# Nanobody mutations against a Sphingomonas SnoaL-like protein

The target was a SnoaL-like domain-containing protein from Sphingomonas.

Target sequence: MKFERTKARPVGADDERAIIAVLLRYATGIDSRDWPLFRTCFSDDFEADYGSFGKWRGPREITDYMRQAHAHLGPTLHRLTNFTVEDDSTHVRARSYVDALLMPLATGGPIHRGIGWYDDQMVRTSEGWKIARRQFTPVRLA

Starting nanobody, numbered sequentially along the chain: EVQLVESGGGVVQPGGSLRLSCVASRITVSDYWMAWYRQTPGNQRDWLATINAFGLIFYADSVKGRFTVSRDNAKNTVYLQMNSLRPEDTALYYCRDENDGYWGQGTLVTVSS

Co-folded model of the target and the binder:
């Protein structure tokens, strides 16, 4: 599902920083294989659409997928850039690019790349900002 | 341990097609990252394509659009479909278990007029 577009406004600087910190925690959780940390990024009613990679509901399903997907990889670096954070009168939304470096366990193989972007709907909870909804748009696997 | 056996190599004219097979033993290919490489004399092995455990496929730019990786889980086999072959595709072709680093013995492809 794609986010509806309405008139967008900047969020406050503190909220912008906190939201970007959640997106970076997502990457840190995966790359350090810290699945408890990774799981904290998502609201209880989270929905993900990663296209052909899969669709998931709730923090448990996305965490199980990511743990399995990374179980047989060596080092990974999920590099996030080009953050935008906006309030469109209906939702607080974030966008980020991802350029994930994925190294095989066996030495001598290529460094693989998963390239695309995230469109995120963010919600404020009693535990801070969380990702409520994410769409991943793949651009290139190399 | 792990054994990978490539087959399907042969002599083909430019513009032709071949399908290579890699039959695995002692591993389940659908749980593994499996890759195809090729090697010409005097050179290192060049990576061509990888299929991961979830069926995502990565290609080197040099073969994207001409080569296709697929897998048959029931036969524990990974395939490399090679189309629009060129003389520079002449090489010894290997499959590799990217989890453990094991190689097959290779199968020779010769593209010549």
């Amino acid at each position: 599902m794609k986010f509806e577009r309405t008139k967008a406004r900047p969020v406050g600087a503190d909220d912008e920083r906190a939201i970007i910190a959640v997106l970076l925690r997502y990457a840190t959780g995966i790359d350090s294989r810290d699945w408890p940390l990774f799981r904290t990024c998502f609201s209880d009613d989270f929905e993900a659409d990663y296209g052909s990679f899969g669709k998931w509901r709730g923090p448990r399903e996305i965490t199980d997928y990511m743990r399995q997907a990374h179980a047989h990889l060596g080092p990974t670096l999920h590099r996030l850039t080009n953050f935008t954070v906006e309030d469109d009168s209906t939702h607080v939304r974030a966008r980020s690019y991802v350029d994930a470096l994925l190294m095989p366990l066996a030495t001598g193989g290529p460094i693989h790349r998963g390239i695309g972007w995230y469109d995120d709907q963010m919600v404020r909870t009693s535990e801070g900002w969380k990702i409520a909804r994410r769409q991943f748009t793949p651009v290139r696997l190399a | 341990e792990v054994q990978l056996v490539e087959s399907g190599g042969g002599v083909v004219q430019p513009g032709g097609s071949l399908r290579l097979s890699c039959v695995a033993s002692r591993i389940t290919v659908s749980d593994y990252w499996m890759a195809w490489y090729r090697q010409t004399p005097g050179n290192q092995r060049d990576w061509l394509a990888t299929i991961n455990a979830f069926g995502l496929i990565f290609y080197a730019d040099s073969v994207k659009g001409r080569f296709t990786v697929s897998r048959d889980n029931a036969k524990n086999t990974v395939y490399l479909q090679m189309n629009s072959l060129r003389p520079e595709d002449t090489a010894l072709y290997y499959c590799r278990d990217e989890n453990d680093g094991y190689w097959g013995q290779g199968t020779l492809v010769t593209v010549s007029s």

All structures and effects here came from a structural model and are plausible predictions, unverified by measurement.

1. The first variant carried D100G in the binder's CDR3, where the aspartate only grazed target A106. This was predicted to impair binding, and no reliable bound pose emerged. So marginal a contact does not explain the result, though glycine may have made the loop too flexible in this sequence context.

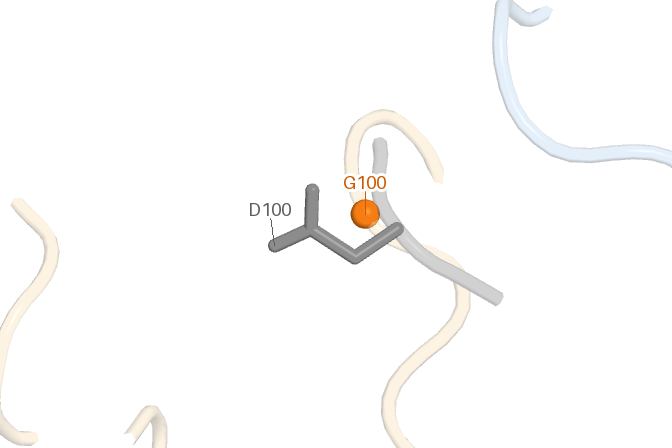
D100G, with no target residue near enough to draw; close-ups show old side chains in gray, new ones in orange and target residues in blue. These views use one predicted model apiece and draw its polar contacts as dashes; the description keeps to bonds found in a majority of the models.

2. F54Q in CDR2 was paired with N99L in CDR3. The phenylalanine had rested on the target's helical Y65, Q68 and A69, and the asparagine on target H72. Predicted binding was greatly impaired, leaving the complex uncertain. Either a polar amide on the helix or a greasy leucine beside the histidine could have been responsible.

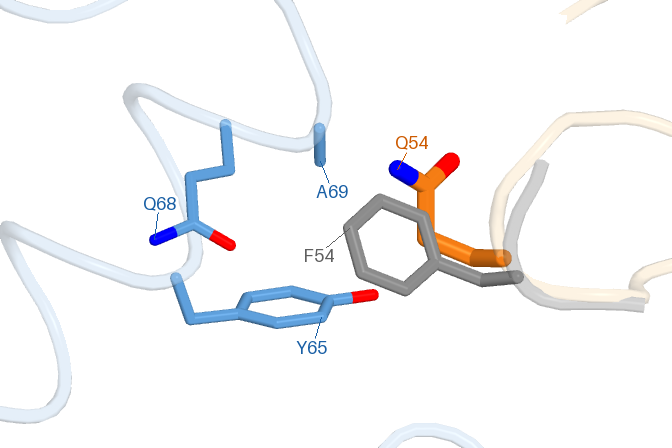
F54Q overlaid on the earlier design's pose, with target Y65, Q68 and A69.

3. E98K reversed a charge in CDR3, at a residue whose backbone hydrogen-bonded to the backbone of target A106. It was predicted to impair binding severely, and the nanobody could not be placed with confidence. Lysine can make the same backbone bond, so its charge or length probably disturbed the loop's fit.

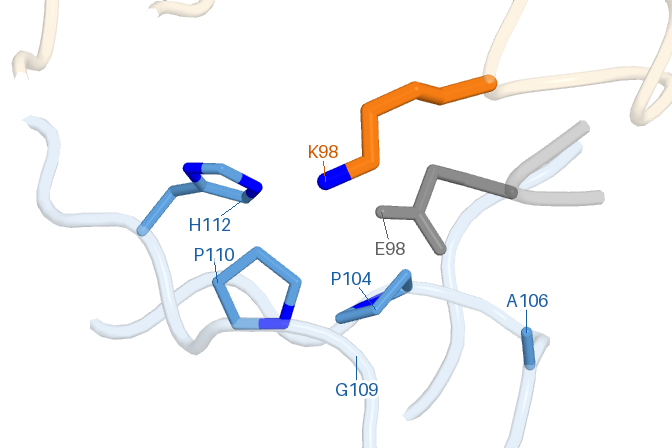
E98K beside target P104, A106, G109, P110 and H112.

4. Next came F58L in CDR2 together with N99L. F58 had lain against the target's strand residues H112, L141 and A142, while N99 touched target H72. The pair was predicted to impair binding greatly and gave no dependable pose. Leucine may have covered the strands less well than a flat ring, but N99L, shared with variant 2, could equally have been the cause.

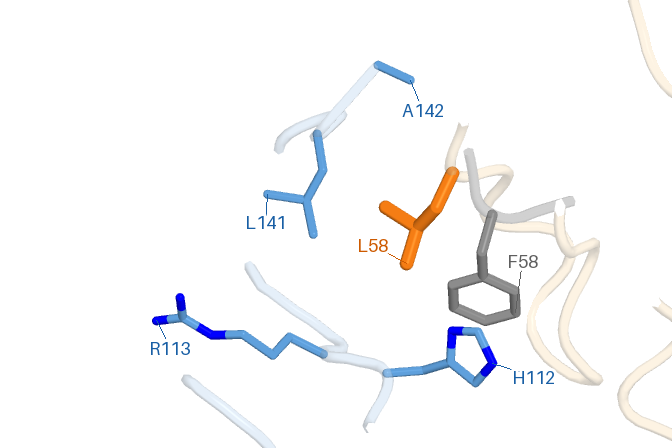
F58L with target H112, R113, L141 and A142.

5. F58G, made alone, removed the ring that covered target H112, L141 and A142. Modelled binding was again heavily impaired, with no convincing complex. This isolated position 58 as important, probably because glycine left a largely nonpolar patch uncovered and also loosened the binder's backbone.

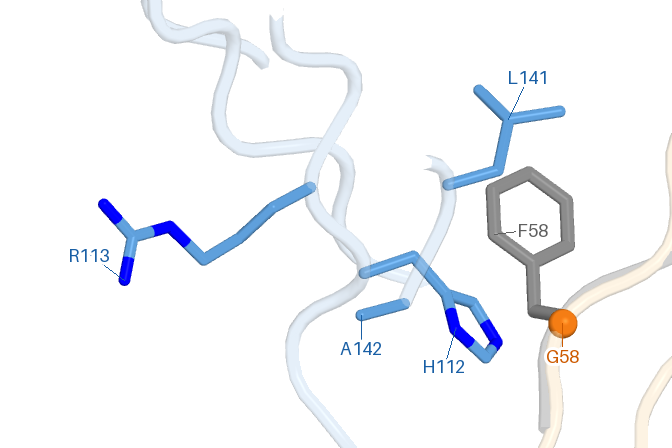
F58G superimposed on the earlier design's pose, near target H112, R113, L141 and A142.

6. G101F added an aromatic ring to CDR3, where the glycine had scarcely reached target A106. The prediction was a large impairment of binding, without a trustworthy pose. Glycine permits backbone angles and close approaches that are difficult for phenylalanine, and the loop may have needed one of those.

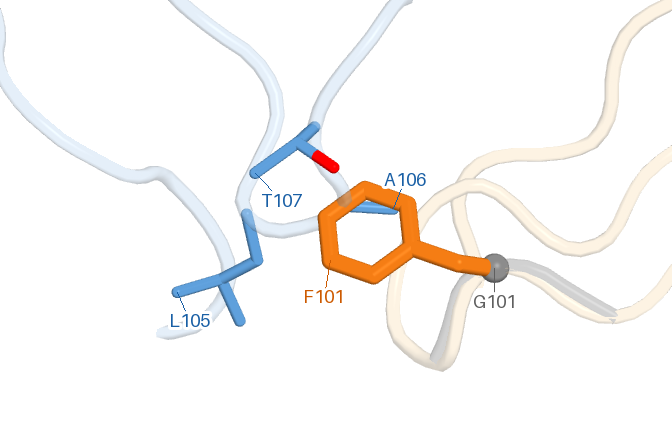
G101F laid over the earlier design's pose, with target L105, A106 and T107.

7. D97F replaced another CDR3 residue that just brushed target A106. It too was predicted to impair binding sharply, and the binder's placement became uncertain. The contacts offer little explanation, although the aspartate may have helped shape the loop from within.

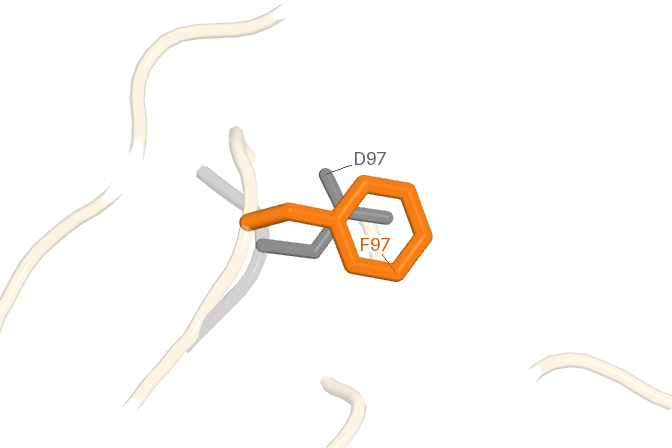
D97F overlaid on the earlier design's pose, with no target residue close enough to show.

8. T50N altered a CDR2 threonine that both hydrogen-bonded to target H112 and packed against it. Predicted binding was strongly impaired, and no reliable pose was found. Asparagine can also form hydrogen bonds, but its polar atoms sit farther out and it lacks threonine's methyl group. The histidine therefore seemed to require a particular geometry as well as polarity.

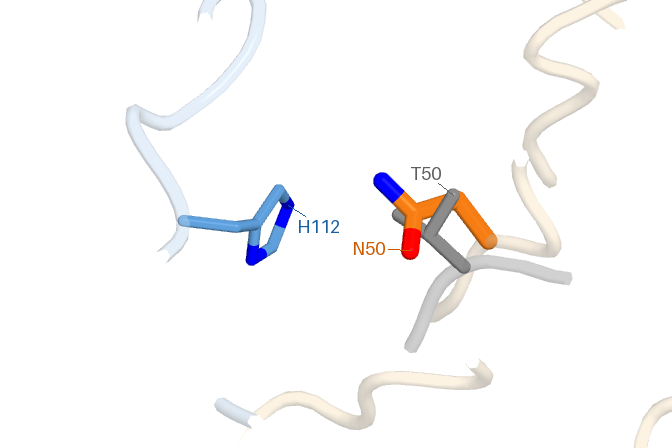
T50N next to target H112.

9. F54V put a small, branched side chain in place of the CDR2 ring lying on target Y65, Q68 and A69. This was predicted to improve binding greatly, and the variant became the working design. Valine packed against the same helical residues. It probably kept the nonpolar contact while letting the loop sit more comfortably against a surface too shallow for phenylalanine.

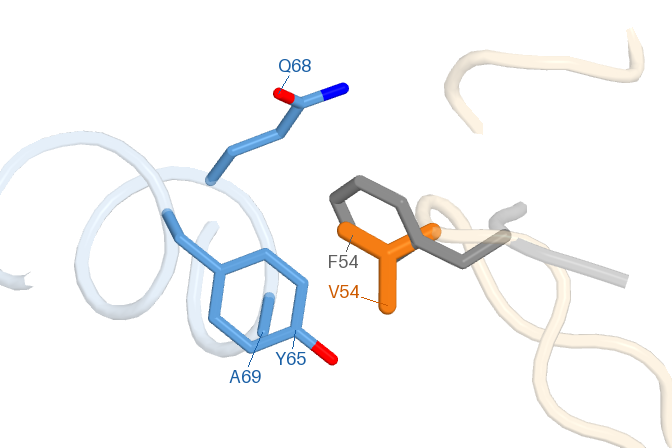
F54V against target Y65, Q68 and A69.

10. N99S shortened a CDR3 residue that, in the working design, only skimmed target H72, L105 and A106. The mutation was predicted to improve binding and was carried forward. Serine packed on H72 and hydrogen-bonded to its backbone, while its own backbone bonded to that of A106. Elsewhere, binder Y32 gained packing on target H72, binder W33 a hydrogen bond to the target A69 backbone, and binder A53 packing on target Q68. A small polar residue apparently let the surfaces settle closer together.

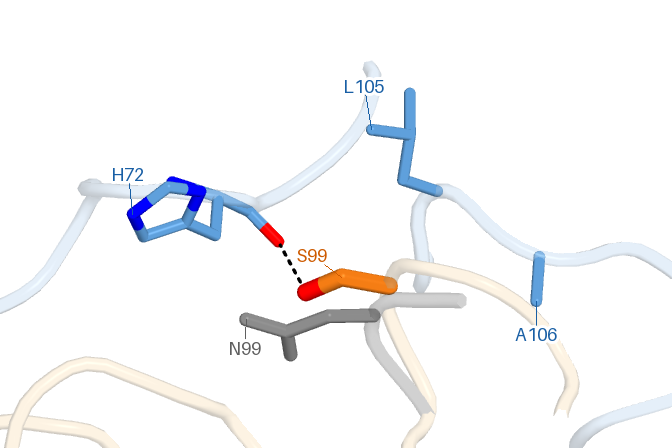
N99S with target H72, L105 and A106.

11. S30D introduced a negative charge in CDR1, where serine barely met target Q68. Predicted binding was essentially unchanged, so the working design stayed as it was. Aspartate remained just as peripheral, and binder A53 lost its packing on Q68. The position probably lay too near the rim for the charge to matter.

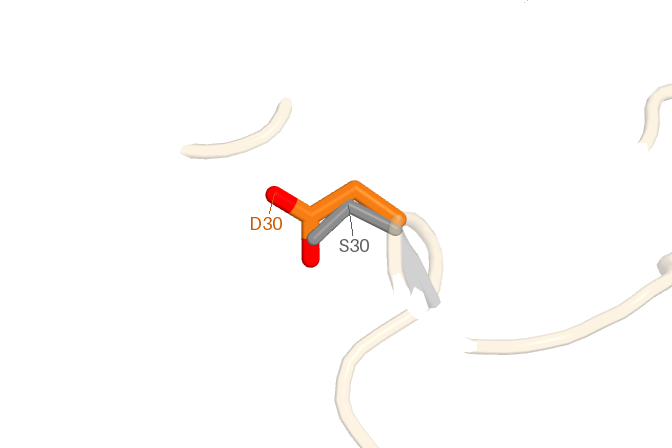
S30D, with no target residue within drawing range.

12. R96Y exchanged the CDR3 arginine that hydrogen-bonded to the backbone of target T107. It made little difference to predicted binding and was not kept. Tyrosine only grazed target A106 and T107, and the backbone bond between binder S99 and target A106 disappeared. Meanwhile, binder F58 gained packing on target R113, and binder E98 both packed on and hydrogen-bonded to target H112. Gains and losses may have cancelled.

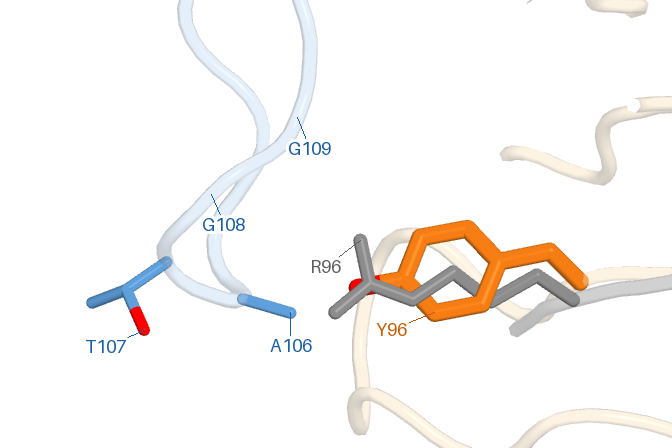
R96Y beside target A106, T107, G108 and G109.

13. This variant combined Y32F in CDR1 with A53S in CDR2, whose original residues had packed on target H72 and Q68, respectively. Binding was predicted to stay about the same, and neither mutation was retained. F32 still lay on H72, suggesting that the ring sufficed for that contact. Binder S53 made hydrogen bonds with target Q68 and the backbones of Q68 and A69. Such bonds can merely replace bonds to water, which may explain the lack of gain.

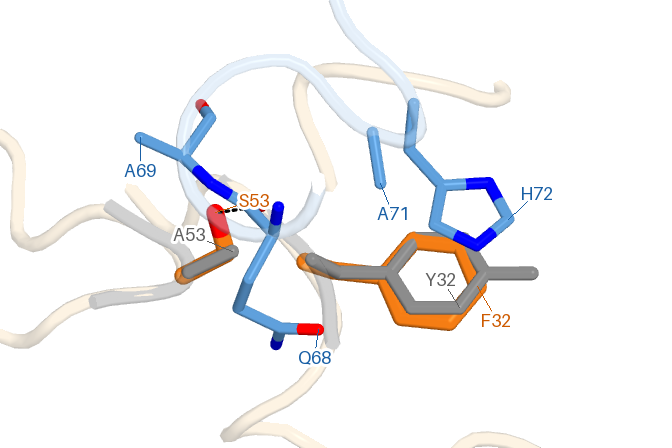
A53S and Y32F with target Q68, A69, A71 and H72.

14. V54L and F58M changed CDR2 together. V54 had packed on target Y65, Q68 and A69, and F58 on target L102, H112, L141 and A142. The combination was predicted to impair binding greatly. L54 no longer packed on Q68, and M58 missed L102. Binder W33 also lost its bond to the A69 backbone, and binder A53 its packing on Q68. Both replacements were hydrophobic, so shape was the likely problem, though neither could be blamed individually.

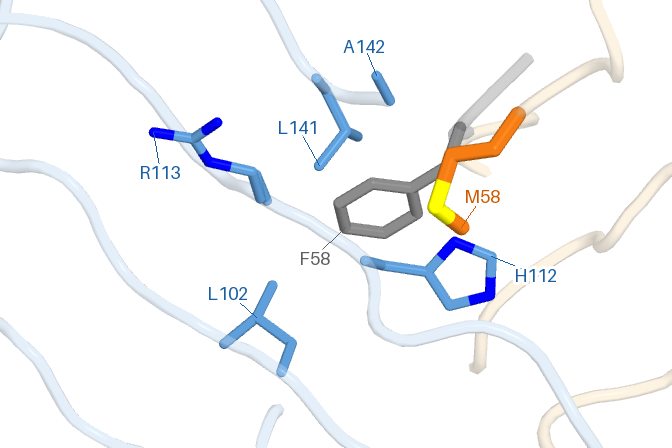
F58M with target L102, H112, R113, L141 and A142.

15. E98D and D100G were made together in CDR3. E98 had formed backbone-to-backbone hydrogen bonds with target L105 and A106, while D100 hardly touched A106. The pair was predicted to improve binding and became the working design. D98 kept only the A106 bond, and G100 remained marginal. Binder W33 lost its bond to target A69 and its packing on target L102, and binder A53 came away from target Q68. These contacts do not explain the gain, which may have reflected a more relaxed loop. D100G alone had impaired predicted binding in the starting design, but the background had since changed and E98D was never tried alone, so the credit could not be divided.

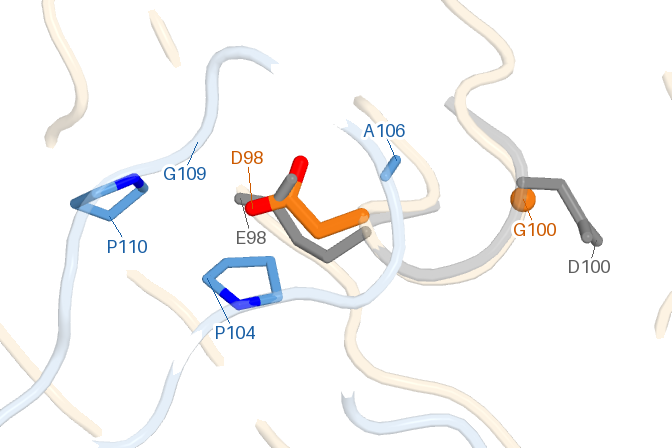
E98D and D100G near target P104, A106, G109 and P110.

16. W33S in CDR1 accompanied Y59L in CDR2. The tryptophan had hydrogen-bonded to the target A71 backbone and packed on target L73 and H112, whereas the tyrosine only brushed target L141 and A142. Modelled binding was severely impaired, and no credible pose remained. Losing the large indole seemed the likelier cause, but a contribution from Y59L could not be excluded.

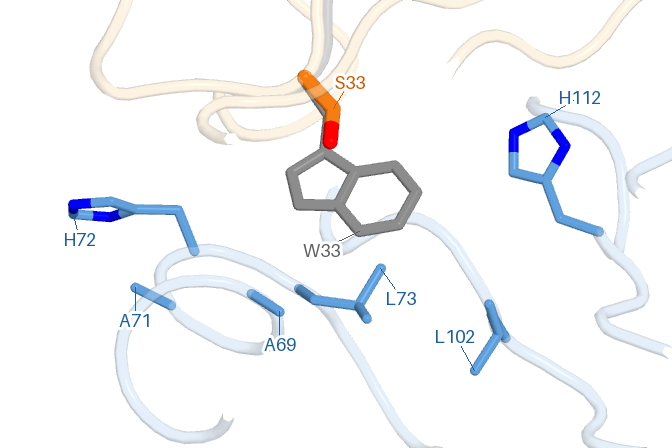
W33S superimposed on the earlier design's pose, with target A69, A71, H72, L73, L102 and H112.

17. D98F replaced the CDR3 aspartate whose backbone paired with that of target A106. It was predicted to impair binding substantially. The ring packed on target L73, P104, P110 and H112, and binder W33 regained contact with target L102. However, the A106 bond vanished, as did binder R96's bond to the target T107 backbone and binder W47's packing on target A142. Accommodating the ring probably pulled CDR3 out of alignment with the target loop, at a cost that the extra packing did not repay.

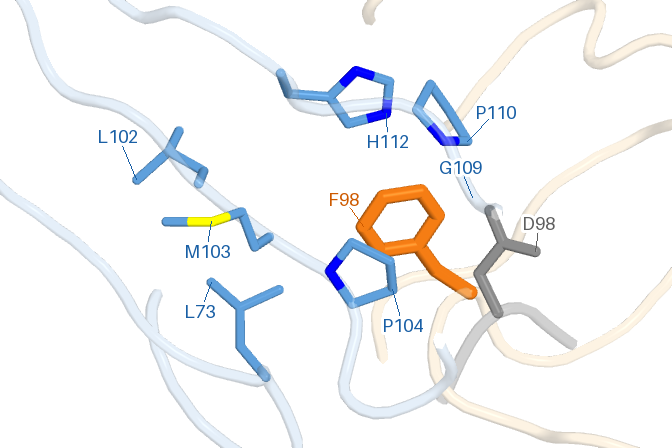
D98F among target L73, L102, M103, P104, G109, P110 and H112.

The best design overall was variant 15, carrying F54V, E98D, N99S and D100G. It had a confidently modelled interface and was predicted to bind far better than the starting nanobody.

Final sequence: EVQLVESGGGVVQPGGSLRLSCVASRITVSDYWMAWYRQTPGNQRDWLATINAVGLIFYADSVKGRFTVSRDNAKNTVYLQMNSLRPEDTALYYCRDDSGGYWGQGTLVTVSS

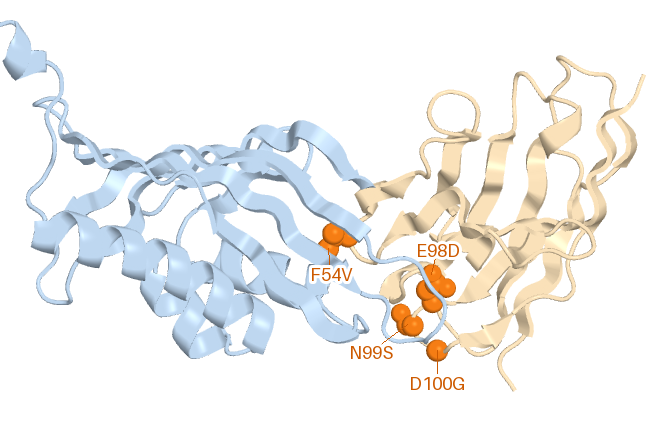
The whole final complex, with the target in pale blue, the binder in pale orange and side chains that differ from the start as orange spheres.

For this target, the predictions favored a binder that enclosed target H112 with aromatic residues at W33, W47 and F58, plus a hydrogen-bonding threonine at 50. Binder F58 also covered target L102, L141 and A142. Binder L56 on target F53 and L141, and the salt bridge from binder D61 to target R140, extended that surface, although L56, D61 and W47 were never varied.

Against the target's Y65, Q68 and A69 helix, a compact hydrophobic valine was preferred at binder position 54. Target H72 was best met by a small polar serine at 99, with an aromatic ring at 32 alongside. The target loop around A106 favored backbone pairing with an acidic residue at 98, in the best design an aspartate accompanied by G100. Changes at binder positions 30 and 96, and the paired change at 32 and 53, were tolerated without predicted benefit.

The predictions argued against phenylalanine at binder positions 97, 98 or 101, lysine at 98, asparagine at 50 and stripping the ring from 58. Shrinking W33 and placing leucine at 99 also looked risky, though both were tried only alongside other mutations.